# Reworking a minibinder against a Vagococcus MarR-type protein

The starting design was a 94-residue minibinder against a MarR-type helix-turn-helix protein from Vagococcus. All structures here were predicted, and every binding verdict was computed from them rather than measured.

Target: MTEDKNLQLKTLLLSFREVHQKTRHILNAAAMEKEITIVQLLIADIIKHSPGIHSQDVAKEMKLAKSTVSGTINRMITAGFITTTEHPTDKRCHQLHVTDCGLKKIRETYDIYLENLASLLDIGPEKIETLLSIHDDLLTKIDEVTI

Starting design: SERERARERLAPVLERLARAREISSELAEEFASLVLFFDPDGMEFAQAALERFFEHPDPEERRRVVRAVLSLLSQPPGNPLLTADAFREAYRRQ

The binder's second helix lay across the target from Arg75 to His25. The following loop met target Arg17, His20, Gln21 and Arg24, and the third helix covered target Met62 to Ala65. A later binder loop also reached target Arg17. Each candidate changed the incumbent, the best design so far, and was compared with it.

## The second helix and its neighbours

The first candidate was S33N/F37W. Binder Ser33 only grazed target Asn28 and Thr37 to Val39, while Phe37 rested against target His25 and Asn28. Predicted affinity improved, and this became the incumbent. Asn33 hydrogen-bonded to target Thr37 and the backbone of Ile38 and Val39, plausibly because its amide reached further than serine's hydroxyl. Trp37 kept the phenylalanine's contacts, and binder Glu29 lost a hydrogen bond to target Gln40.

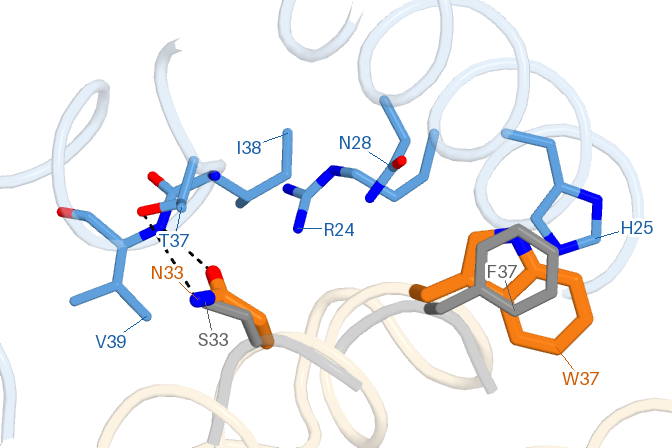
S33N/F37W near target His25, Asn28 and Thr37 to Val39, with old side chains gray, new ones orange and target residues blue. Throughout, dashed lines are the polar contacts of just the one model drawn; some don't hold up in repeat predictions, and the text doesn't count them.

Next came E29D/L36Y/F38L. Binder Glu29 hydrogen-bonded to target Thr37 and Thr72 and salt-bridged Arg75. Leu36 touched target Ile38, and Phe38's backbone bonded to target Gln21. Modelled binding was far worse than the incumbent's. No reliable pose emerged, though aspartate may have been too short to span glutamate's partners.

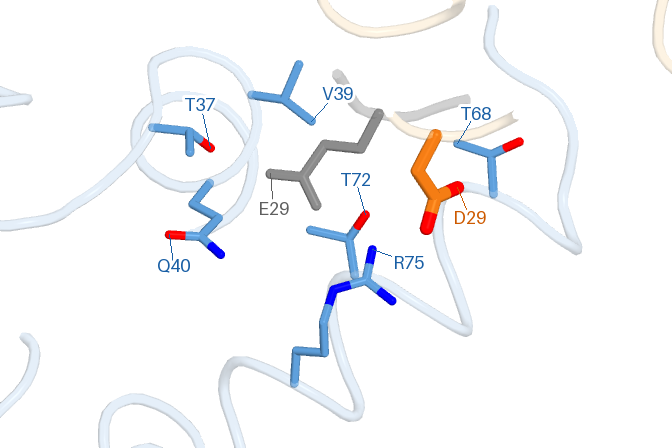
E29D, laid onto the earlier pose, near target Thr37, Thr72 and Arg75.

L36V/Q47A/N79V altered binder Leu36, against target Ile38; Gln47, which touched target Leu64 and bonded to Ala65's backbone; and Asn79, which grazed target Arg17. The prediction was much weaker binding. Val36 only brushed Ile38, Ala47 kept just Leu64, and Val79 made no lasting contact. The smaller side chains probably left the interface underfilled.

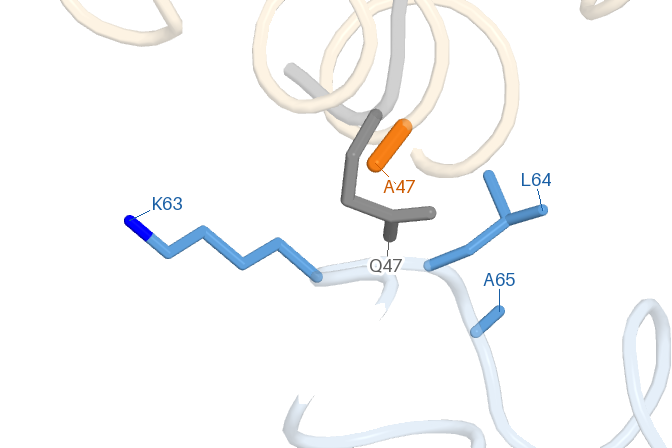
Q47A beside target Lys63, Leu64 and Ala65.

E26S/A28N/L36V replaced binder residues lying against target Arg75, Thr68 and Ile38, respectively. Predicted affinity fell sharply. The binder could not be placed reliably, so contacts offered no explanation, although L36V had now featured in two large losses.

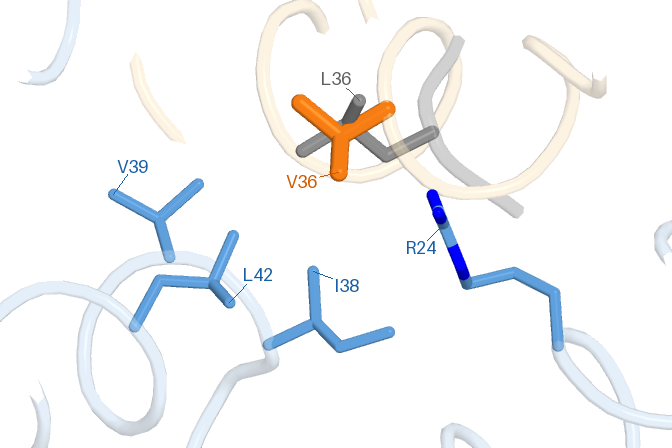
L36V among target Arg24, Ile38, Val39 and Leu42.

E29Y/W37Y put tyrosines at binder Glu29, between target Thr37, Thr72 and Arg75, and at Trp37, against target His25 and Asn28. Computed binding was far poorer than the incumbent's, with no dependable pose. Tyrosine at 29 may have crowded a site suited to a slim acid.

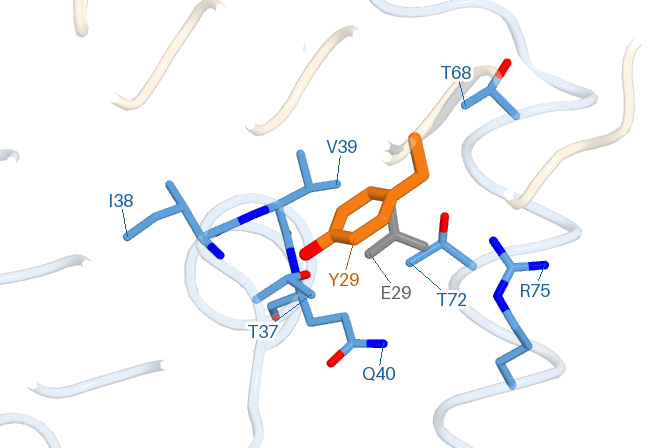
E29Y, laid onto the earlier pose, near target Thr37, Thr72 and Arg75.

## The loops and flanking helices

In A32V/P80V/L81P, binder Ala32 had grazed target Val39, Pro80 had no stable contact, and Leu81 had leaned on target Arg17. The model expected stronger binding, and this became the incumbent. Val32 nestled against target Val39 and Leu64, plausibly filling a hydrophobic gap. Val80 and Pro81 only skimmed Arg17, but binder Gly78's backbone now bonded to it, and Asn79 lay against target Lys10, Leu13 and Leu14. Either the filled gap or the resettled loop could have brought the gain.

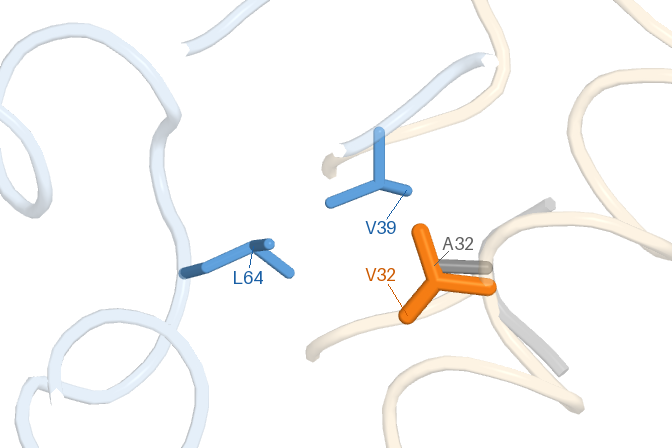
A32V beside target Val39 and Leu64.

Q47T/P76V/N79G changed binder Gln47, on target Leu64 and Ala65; Pro76, which had no regular partner; and Asn79, on target Lys10, Leu13 and Leu14. Predicted affinity was badly compromised, and the pose was uncertain. Removing a proline and adding a glycine may have loosened the loop.

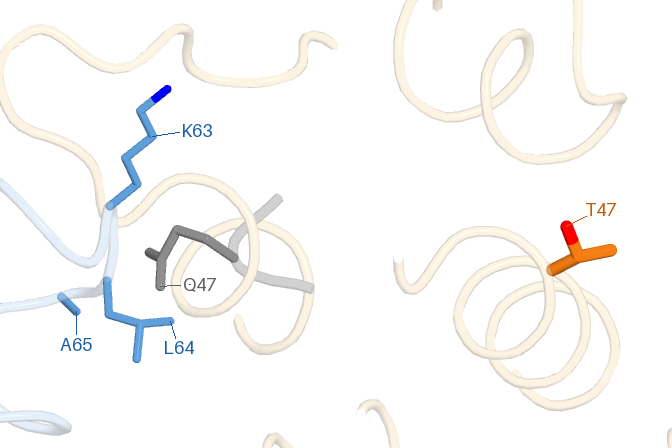
Q47T, laid onto the earlier pose, beside target Lys63, Leu64 and Ala65.

E29V/P40E/P81G replaced binder Glu29, the partner of target Arg75; Pro40, against target His20, Gln21 and Arg24; and Pro81, at the edge of target Arg17. Modelled binding fell far below the incumbent's. No trustworthy pose appeared. Valine could supply none of glutamate's polar bonds, and both loops may have lost rigidity.

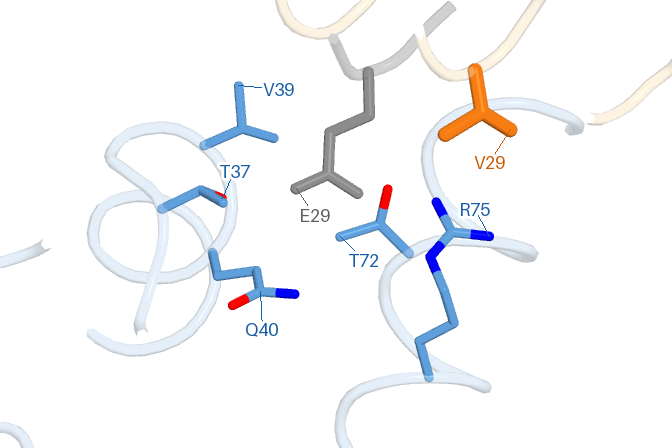
E29V, laid onto the earlier pose, near target Thr37, Thr72 and Arg75.

E26D/P40S/E44K involved binder Glu26, against target Arg75; Pro40, on target His20, Gln21 and Arg24; and Glu44, salt-bridged to target Lys63. Binding was expected to weaken greatly. Asp26 gained a salt bridge to Arg75, and Ser40 bonded to His20 but lost Gln21. Lys44 now faced a like charge, a probable cost. Binder Asn33 also lost target Thr37, and Ser25 lost its backbone bond to Arg75.

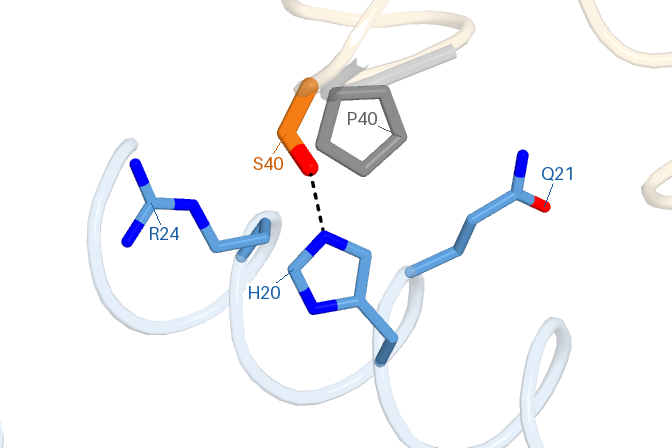
P40S beside target His20, Gln21 and Arg24.

V80Y/P81L enlarged two binder residues that skimmed target Arg17. Predicted affinity declined. Tyr80's backbone bonded to Arg17 and Leu81 leaned on it, but binder Gly78's bond disappeared. The loop's shape apparently mattered more than extra contact with this arginine.

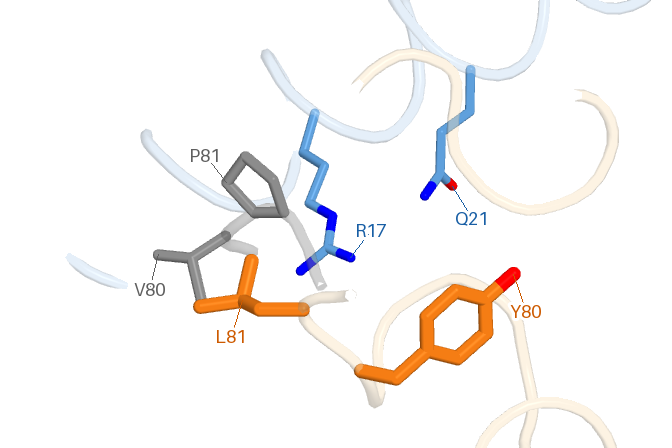
V80Y/P81L near target Arg17 and Gln21, with the old binder laid onto the new pose.

W37F/N79G/P81D changed binder Trp37, on target His25 and Asn28; Asn79, on target Lys10, Leu13 and Leu14; and Pro81, near target Arg17. Computed binding was worse than the incumbent's. Phe37 kept the same partners and Asp81 salt-bridged Arg17, but Gly79 gave up the asparagine's packing. An exposed charge pair may have been poor compensation.

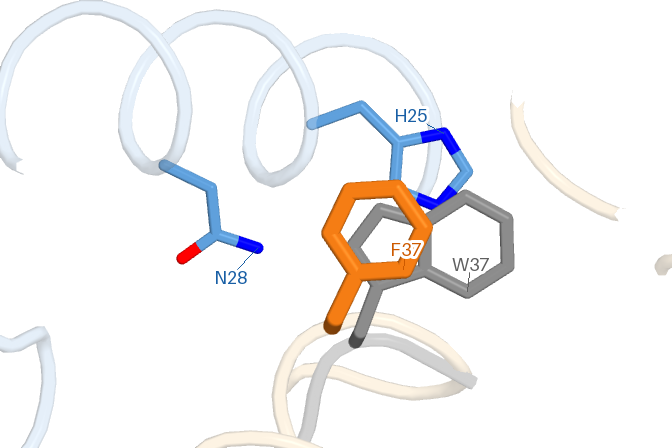
W37F against target His25 and Asn28.

F38M/E44K/G78F altered binder Phe38 and Gly78, whose backbones bonded to target Gln21 and Arg17 respectively, and Glu44, paired with target Lys63. The model foresaw much weaker binding. Met38 kept its bond, whereas Phe78 lost Arg17 and merely brushed target Leu14. As in the earlier E44K candidate, the Lys63 salt bridge and binder Asn33's bond to target Thr37 both vanished, which cast suspicion on the charge reversal.

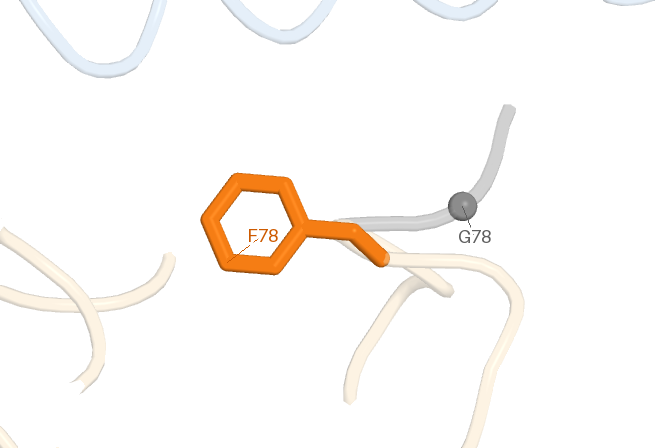
G78F, with the old binder laid onto the new pose.

## The second and third helices

E29N/L36N/M43W replaced binder Glu29, bonded to target Thr37, Thr72 and Arg75; Leu36, now only grazing target Arg24, Ile38, Val39 and Leu42; and Met43, lying along target Met62 to Leu64. Predicted affinity dropped steeply, without a credible pose. Lost charge, polarity in a largely hydrophobic patch and tryptophan's bulk were all possible causes.

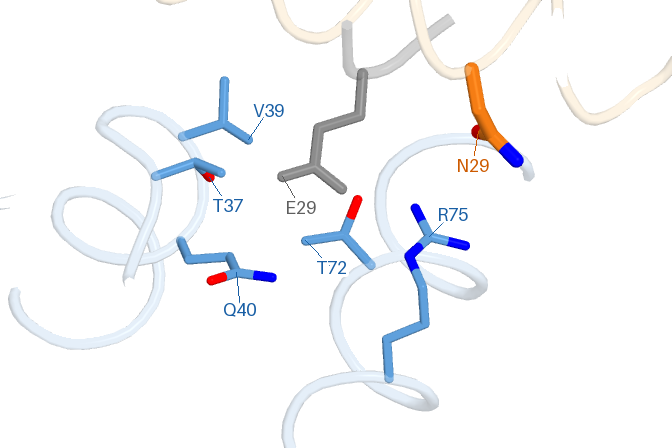
E29N, laid onto the earlier pose, near target Thr37, Thr72 and Arg75.

Q47T/V66A changed binder Gln47, on target Leu64 and Ala65, and Val66, which had no persistent target contact. Modelled binding was about level with the incumbent's, and the incumbent stayed. Thr47 bonded instead to target Lys63's backbone, perhaps an even trade, and binder Ser25 gained contact with target Gly71. This suggested that the loop changes had driven the loss with Q47T/P76V/N79G.

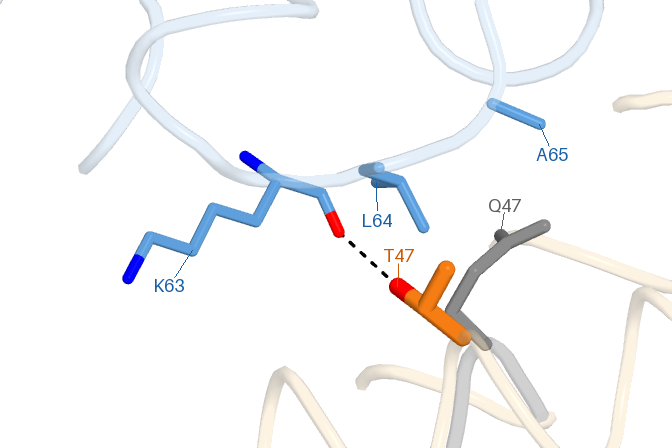
Q47T beside target Lys63, Leu64 and Ala65.

E29F/F38L/Q47M put hydrophobic residues at binder Glu29, Phe38 and Gln47, whose partners included target Arg75, Gln21 and Ala65, respectively. Binding was predicted to weaken severely, and no pose was convincing. Losing the polar side-chain bonds at 29 and 47 was a plausible cause.

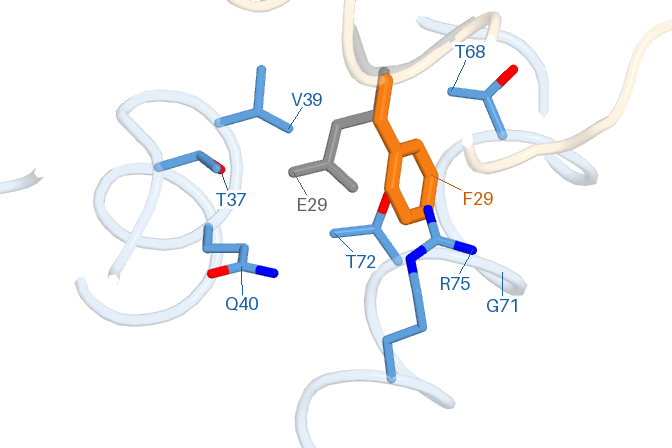
E29F, laid onto the earlier pose, near target Thr37, Thr72 and Arg75.

## What the target wants

The best design carried A32V/S33N/F37W/P80V/L81P. It had a confidently modelled interface and far better predicted binding than the start.

Final design: SERERARERLAPVLERLARAREISSELAEEFVNLVLWFDPDGMEFAQAALERFFEHPDPEERRRVVRAVLSLLSQPPGNVPLTADAFREAYRRQ

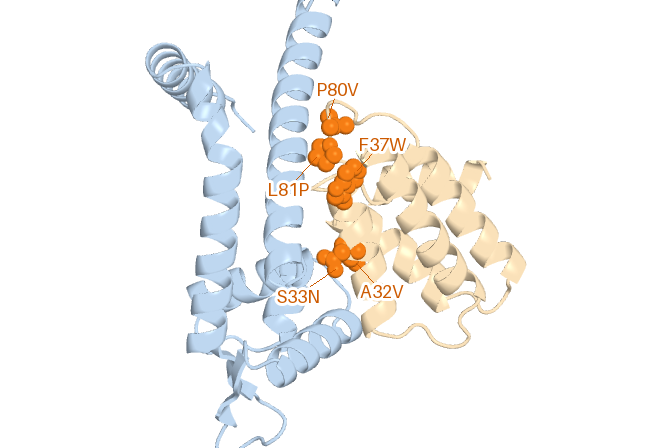
The final complex, with the target pale blue, the binder pale orange and side chains that differ from the start as orange spheres.

Because changes always came in groups, single-residue preferences remained inferences. The predictions favored glutamate at binder position 29, linking target Thr37, Thr72 and Arg75; every candidate replacing it lacked a reliable pose. They also favored valine at 32 against target Val39 and Leu64, asparagine at 33 for target Thr37 and the adjacent backbone, leucine at 36, and an aromatic residue at 37 against target His25.

Further along the binder, they favored Pro40 against target His20, Gln21 and Arg24, Met43 along target Met62 to Leu64, an acid at 44 opposite target Lys63, and glutamine or threonine at 47 to reach the target's backbone. In the later loop, they favored Gly78 bonded to target Arg17 and Asn79 against target Lys10, Leu13 and Leu14. They argued against lysine at 44, glycine at 79, and bulky residues at 78, 80 and 81.